# Reading Side-Chain Swaps in a Minibinder Against Slp

A phenylalanine on a strand of Slp, a bacterial outer membrane lipoprotein, offers its aromatic ring to a 64-residue helical minibinder. Every structure and outcome here comes from computational prediction of their interface, not from measurement.

Target sequence: MNKTKGALIFSLSFFLAACSSIPQNIKGNNQPDIQKSFVAVHNQPNLYVGQQARFGGKVINVINGKTDTLLEIAVLPLDSYAKPEIEANYQGRLLARQNGFLDPVNYRNHFVTVLGTIQGEQPGFINKVPYNFVDVNVQGIQVWHLREVVNTTYNLWDYGYGAFWPEPGWGAPYYTNAVSQVTPELVK

Starting binder: DSDLEEVLRKLKQMPDEEFNKAMQAVMVYRFFGGDEEAKQYFMKQLNITEKQFNKFIDWLKSLQ

Structure prediction before any mutation:
Amino acid sequence: MNKTKGALIFSLSFFLAACSSIPQNIKGNNQPDIQKSFVAVHNQPNLYVGQQARFGGKVINVINGKTDTLLEIAVLPLDSYAKPEIEANYQGRLLARQNGFLDPVNYRNHFVTVLGTIQGEQPGFINKVPYNFVDVNVQGIQVWHLREVVNTTYNLWDYGYGAFWPEPGWGAPYYTNAVSQVTPELVK
Amino acid sequence: DSDLEEVLRKLKQMPDEEFNKAMQAVMVYRFFGGDEEAKQYFMKQLNITEKQFNKFIDWLKSLQ
């Protein structure tokens, strides 16, 4: 067990972590840099017209036109893999214009990430309250599926490491030398 | 303006499901090149004139 074997194992671990990547259809080319701040765009949409952006969240409405589809998205921050952060704070509403037909069965109430071009703002309503929507023309769209994932951990941090946050024991209803937690995760 | 006020009054009085359908028609009209079927649907659901519809659309655009 020499330093060479240890370094090889460490390097392999980094490669395995790097295998997770942003799906190609929403990746873009960062030329110019992709806009990722929905809040910045929402506050001053005219400054960002023509920029490519990557935004995502939960589809709450699907409006089919004759040749196009409009998605209303409740925007959430994206993680480093461009997946909506399900538990994060809601940031506002996005209208995403997609060429062609999108079947509401595949989109309504699903989490998505869109790559597209910022068009500005569009006035509309949320529950009879006027609201200015960020408007985006879609270039690519990734639909995510919510799955329950069982994570089993063994003993090391049962109430020992930051486990005394304001609500210790949350997500750990069973105690053994192994703790199983069920967490929602977005997958392809 | 009495025409605009009448449209807003009718919208405020609609049940939520009917309001949502009516506003979806407005979105189709505005986003998909002045879709005439969507316009006629909205006018019929609210029982309004084309003049009233046009004033509502102009008002909605002014909110930008």

The binder's helix 2 supplies most of the starting contacts, with Phe19 and Met23 resting on that ring, Slp's Phe125. Each mutant carries swaps in the working design, meaning the best binder so far.

## E37T and W59I

Q: Are E37T and W59I together predicted to be favourable or unfavourable for binding?

A: Unfavourable. Binder Trp59, in helix 4, lies against Slp's Phe125, while Glu37, in helix 3, only grazes Slp's Lys66. The mutant cannot be placed reliably on the target. Losing the aromatic contact may matter, but neither swap is tested alone.

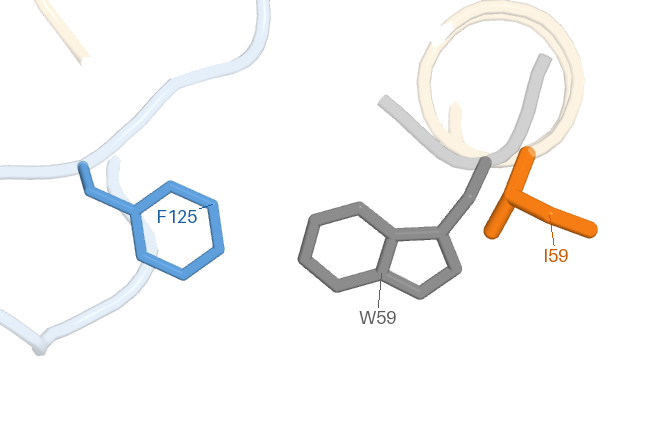
W59I beside target Phe125, with the old side chain gray, the new one orange and target residues blue. In every panel, a dashed line is a polar contact in that particular model; the description keeps to bonds found in a majority of the models.

## R30L and F32Y

Q: Would R30L with F32Y be expected to tighten or loosen the grip on Slp?

A: Loosen it. In binder helix 2, Arg30 hydrogen-bonds to Slp's Gln122 and Pro123 backbone, and Phe32 sits against Slp's Gly65, Asp68, Thr69 and Leu70. Leucine's side chain cannot make those bonds, and tyrosine adds a hydroxyl that needs room. Either could hurt, but no dependable binding arrangement emerges to show which.

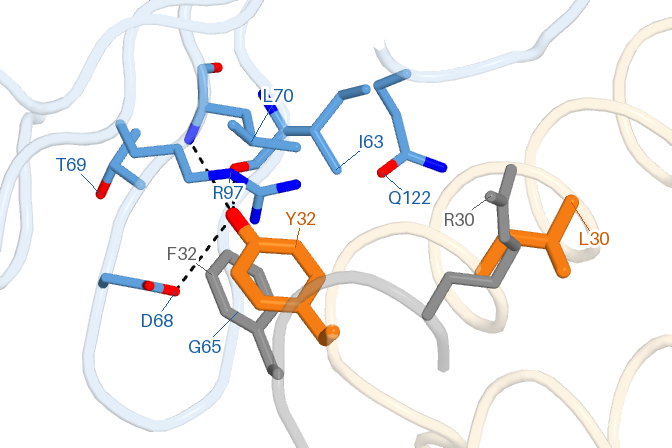
F32Y and R30L with target residues including Asp68, Leu70 and Gln122.

## F31D and F32I

Q: Is the F31D, F32I mutant predicted to improve on the working design?

A: No, it is a step backward. Binder Phe31, in helix 2, touches Slp's Leu70, Leu95, Arg97, Gln122 and Asp135. Charged aspartate probably suits those leucines poorly, and isoleucine lacks the flat face of binder Phe32. The mutant's placement is uncertain, so both ideas remain inferences.

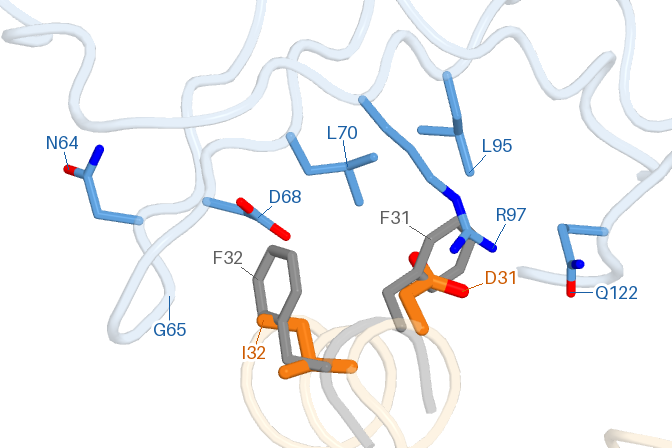
F31D and F32I laid onto the earlier design's pose, near target Leu70, Leu95 and Arg97.

## Q24F and Y41K

Q: Where does the Q24F, Y41K mutant stand against the working design in predicted binding?

A: Ahead, and both swaps are kept. In binder helix 2, Gln24 touches Slp's Ile63, whereas Phe24 reaches Slp's Asn61 too. A ring plausibly covers this strand better than a polar amide. Position 41, in helix 3, has no steady contact before or after, though its share cannot be excluded. Elsewhere, binder Asn20 gains a hydrogen bond to Slp's Asn127, while binder Arg30 loses its bond to Slp's Pro123 and binder Trp59 leaves Slp's Phe125.

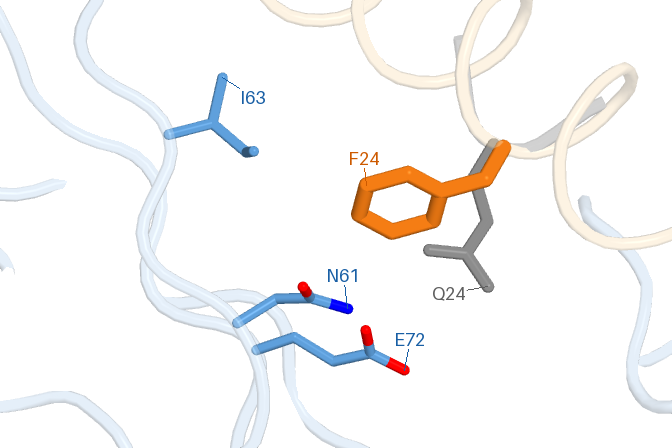
Q24F near target Asn61, Ile63 and Glu72, with the old binder laid onto the new pose.

## K12Q, D16E and E50D

Q: Is the computed effect of K12Q, D16E and E50D favourable or unfavourable?

A: Neither; it looks neutral, and the working design stays. In binder helix 2, Glu16 trades Asp16's salt bridge with Slp's Lys128 for a hydrogen bond to Slp's Asn127. In helix 1, Gln12 makes a backbone hydrogen bond to that lysine, which Lys12 only brushes. Gains may offset losses. Position 50, in helix 4, stays out of steady contact.

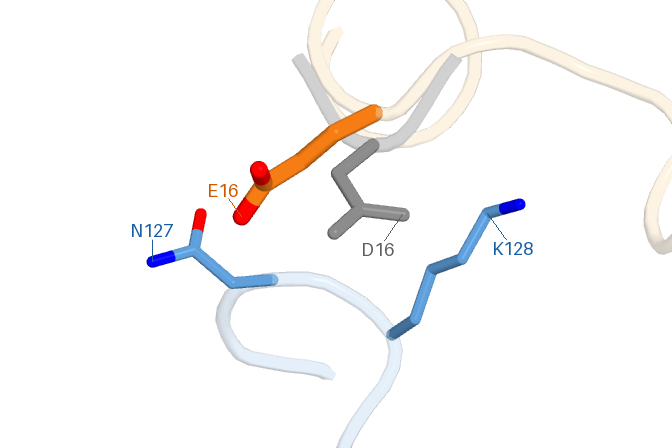
D16E beside target Asn127 and Lys128.

## M23I, V28A and F31M

Q: Would M23I, V28A and F31M tighten or loosen the modelled grip?

A: Tighten it greatly, and all three helix 2 swaps carry forward. Binder Ile23 keeps Met23's contact with Slp's Phe125 and adds the adjacent Gly124. Binder Ala28, though smaller than valine, touches Slp's Leu70 as well as Ile63. Binder Met31 retains Slp's Leu70 and Leu95 but exchanges Arg97 for Asp135. Smaller or more flexible nonpolar side chains may let the helix settle onto the strands, although no single swap can claim the gain.

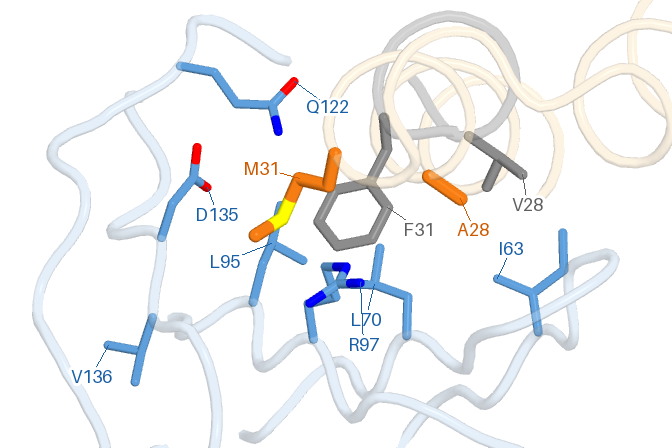
F31M and V28A with target residues including Ile63, Leu70, Leu95 and Asp135.

## N20D

Q: Is N20D predicted to be an improvement on the working design?

A: Yes, and it is kept. In binder helix 2, Asp20 preserves Asn20's hydrogen bond to the backbone of Slp's Asn127, gives up the other bond to that residue, and settles against Slp's Ile126. Binder Met31 also gains a backbone hydrogen bond to Slp's Arg97. The new negative charge may suit a target loop that carries Lys128.

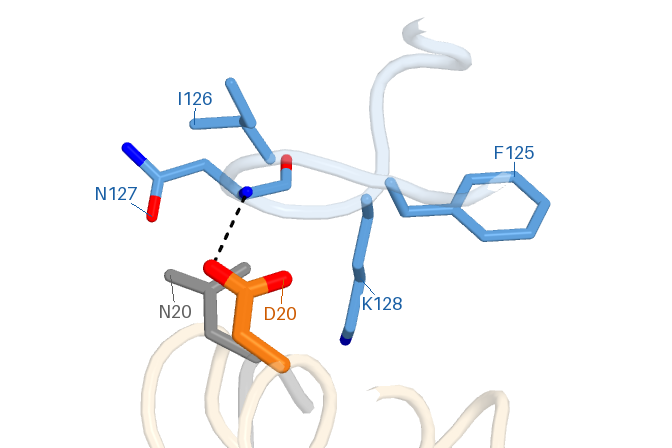
N20D beside target Phe125, Ile126, Asn127 and Lys128.

## D16E

Q: Where does D16E alone stand relative to the working design in computed binding?

A: Far behind. Binder Glu16 still lies against Slp's Asn127 and Lys128, but Asp16's salt bridge to the lysine disappears. The charge is unchanged, so the extra methylene probably misplaces it. Some distant contacts, made by binder Asp35, Glu37 and Lys41, also go. Since the earlier mutant containing D16E looks neutral, the cost seems to depend on the surrounding sequence.

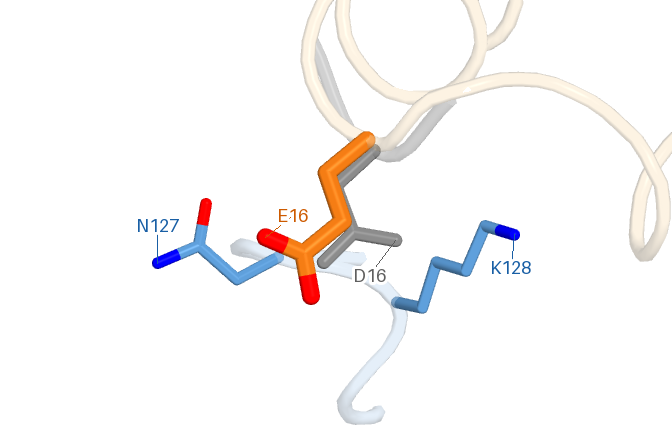
D16E with target Asn127 and Lys128.

## L60Y

Q: Should L60Y be favourable or unfavourable for predicted binding?

A: Neither; it looks neutral and is not kept. Binder Leu60, in helix 4, has no lasting contact in the working design. Tyr60 hydrogen-bonds to the backbone of Slp's Pro123 and leans on its Phe125. Added contacts do not necessarily make a better design.

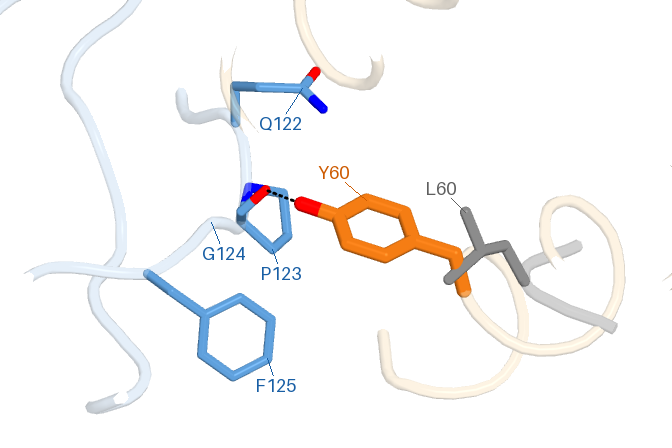
L60Y beside target Gln122, Pro123, Gly124 and Phe125.

## R30M

Q: Is R30M expected to tighten or loosen the hold on Slp?

A: Loosen it greatly. By now binder Arg30 has no steady target partner, and Met30 merely skims Slp's Gln122. The swap removes a positive charge from helix 2, but the contacts do not explain so large a loss.

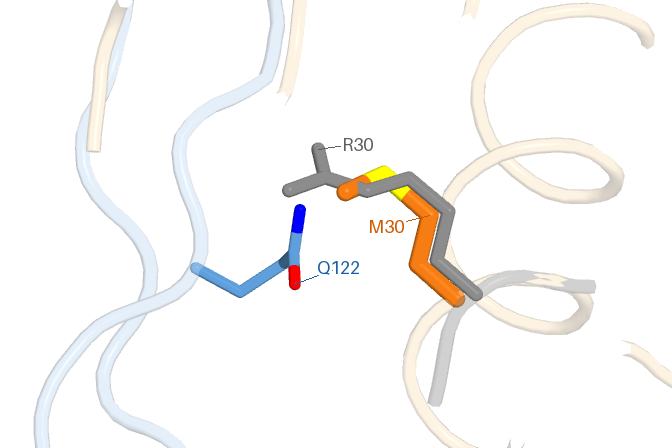
R30M near target Gln122.

## D3E

Q: Does the prediction make D3E an improvement on the working design?

A: No, a long step backward. Neither Asp3 nor Glu3, in binder helix 1, holds a target contact. Elsewhere, binder Glu37 and Lys41 stop resting on Slp's Gly65 and Ile63, respectively, while helix 2 gains contacts. Nothing at the swapped position accounts for the result.

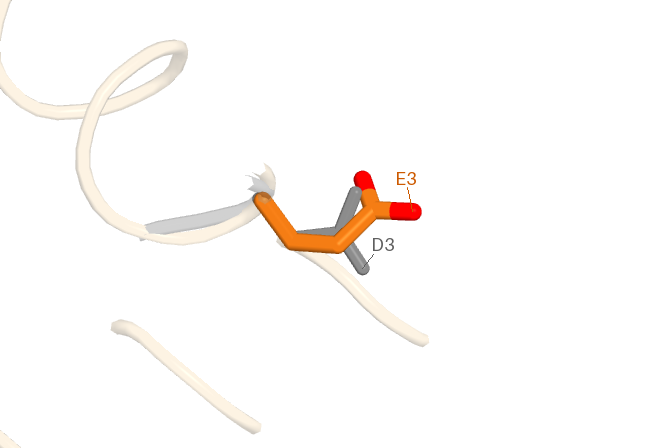
D3E with the old binder laid onto the new pose and no target residue close enough to draw.

## D16E, K21L and L60Y

Q: Where do D16E, K21L and L60Y leave modelled binding relative to the working design?

A: Far behind. Of the original binder residues, only Asp16 steadily engages the target, at Asn127 and Lys128; Lys21, in helix 2, and Leu60 do not. No trustworthy complex emerges for the mutant. The result resembles that of D16E alone, but K21L may contribute.

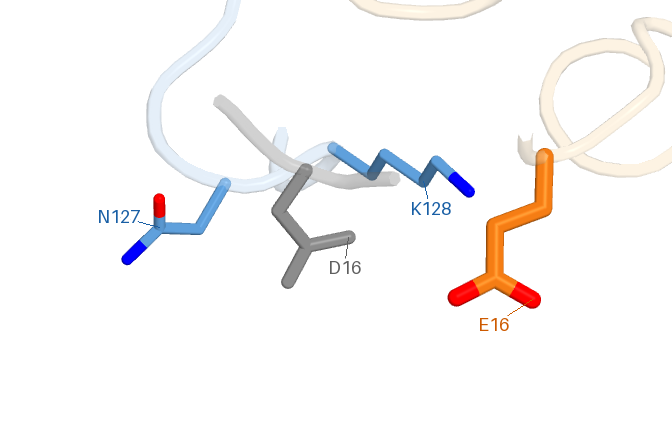
D16E laid onto the earlier design's pose, beside target Asn127 and Lys128.

## L11F and E37H

Q: Are L11F and E37H computed to be favourable or unfavourable for binding?

A: Strongly unfavourable. Binder Glu37 rests on Slp's loop residues Gly65 and Lys66, which His37 hardly reaches. Position 11, in helix 1, only grazes Slp's Lys128 with either side chain, and binder Asp16 and Asp20 lose some contacts. Removing a negative charge near Slp's Lys66 may hurt, but the two swaps are not separated.

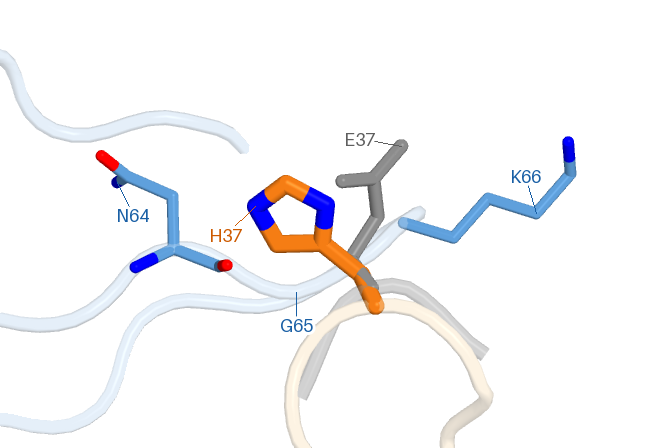
E37H beside target Asn64, Gly65 and Lys66.

## K12Q, D16E and L60Y

Q: Would K12Q, D16E and L60Y tighten or loosen the predicted grip?

A: Neither, likely, so the working design stays. Binder Gln12 keeps Lys12's backbone hydrogen bond to Slp's Lys128, binder Glu16 loses the salt bridge, and binder Tyr60 again reaches Slp's Pro123 and Phe125. Both neutral mutants containing D16E also carry K12Q, which suggests compensation. However, K12Q is never tested alone, and its unchanged contact here offers no mechanism.

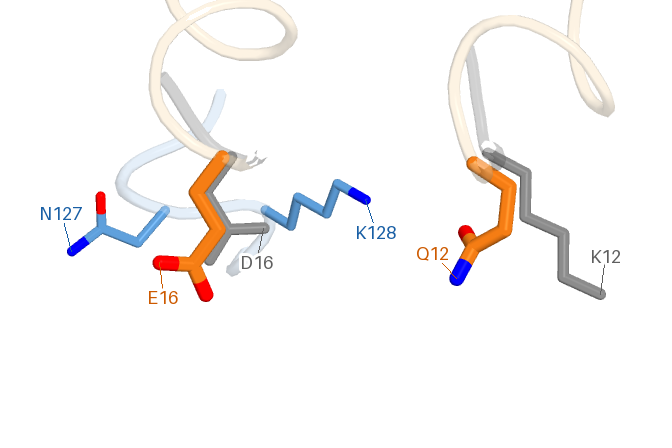
D16E and K12Q near target Asn127 and Lys128.

## P15S

Q: Is P15S expected to improve on the working design?

A: No, it is roughly equal and is not kept. In the binder loop before helix 2, proline and serine alike only brush Slp's Lys128. Proline's rigid ring appears dispensable here.

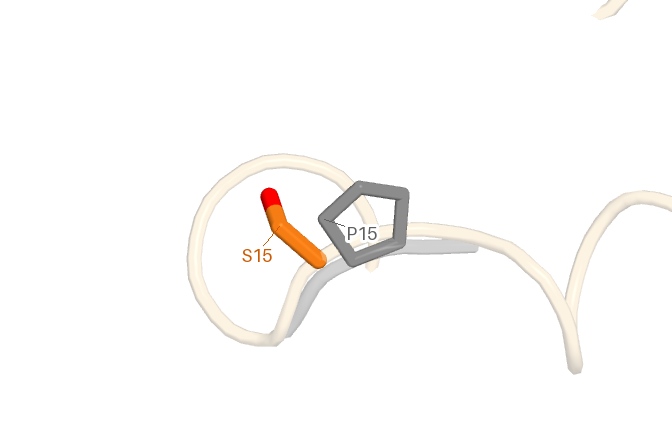
P15S, with no target residue close enough to draw.

## F24H

Q: Where does F24H stand against the working design in predicted binding?

A: Far behind. Binder Phe24 now spreads across Slp's Asn61, Val62, Ile63, Leu70, Leu71, Glu72 and Leu95. Of these, His24 keeps only Asn61 and Ile63, and the binder shifts on the target. Like the original glutamine, histidine is smaller and more polar than phenylalanine, and probably covers this largely nonpolar patch less well.

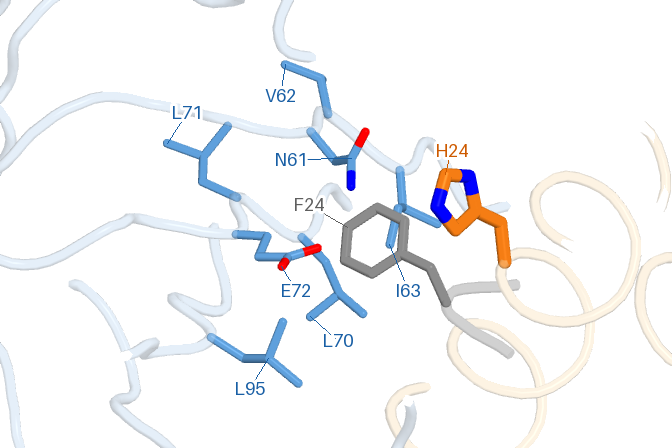
F24H with target residues including Asn61, Ile63, Leu70 and Leu95.

## What Slp wants from a binder

The best design overall carries N20D, M23I, Q24F, V28A, F31M and Y41K. It is predicted to bind far better than the start, with a confidently modelled interface.

Final binder: DSDLEEVLRKLKQMPDEEFDKAIFAVMAYRMFGGDEEAKQKFMKQLNITEKQFNKFIDWLKSLQ

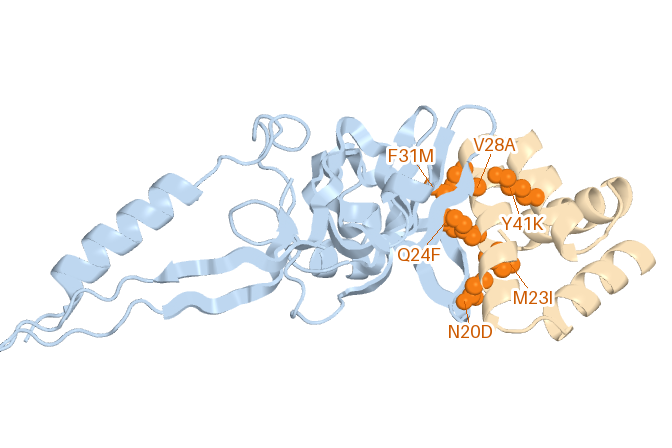
The whole final complex, with the target pale blue, the binder pale orange and side chains that differ from the start as orange spheres.

The predictions favour a nonpolar face on binder helix 2, laid across Slp's strands. A large hydrophobic ring at position 24, a small Ala28 and flexible Met27 and Met31 cover the patch around Slp's Ile63, Leu70 and Leu95. Binder Phe32 extends that face toward Slp's Gly65, while binder Phe19 and Ile23 meet Slp's Phe125. The evidence supports Ile23, Ala28 and Met31 only as a set.

At the edges, the predictions favour acidic side chains near Slp's lysine-bearing loops. The binder's short Asp16 and Asp20 face Slp's Asn127 and Lys128, and its Asp35 and Glu37 face Slp's Gly65 and Lys66. Binder Lys41 adds a hydrogen bond to the backbone of Slp's Asn64.

They disfavour polar residues at binder position 24, probably a charge at 31, and lengthening Asp16 on its own. They also argue for keeping binder Arg30 and Asp3, whose replacement is costly in the models even though neither steadily touches Slp in the final design.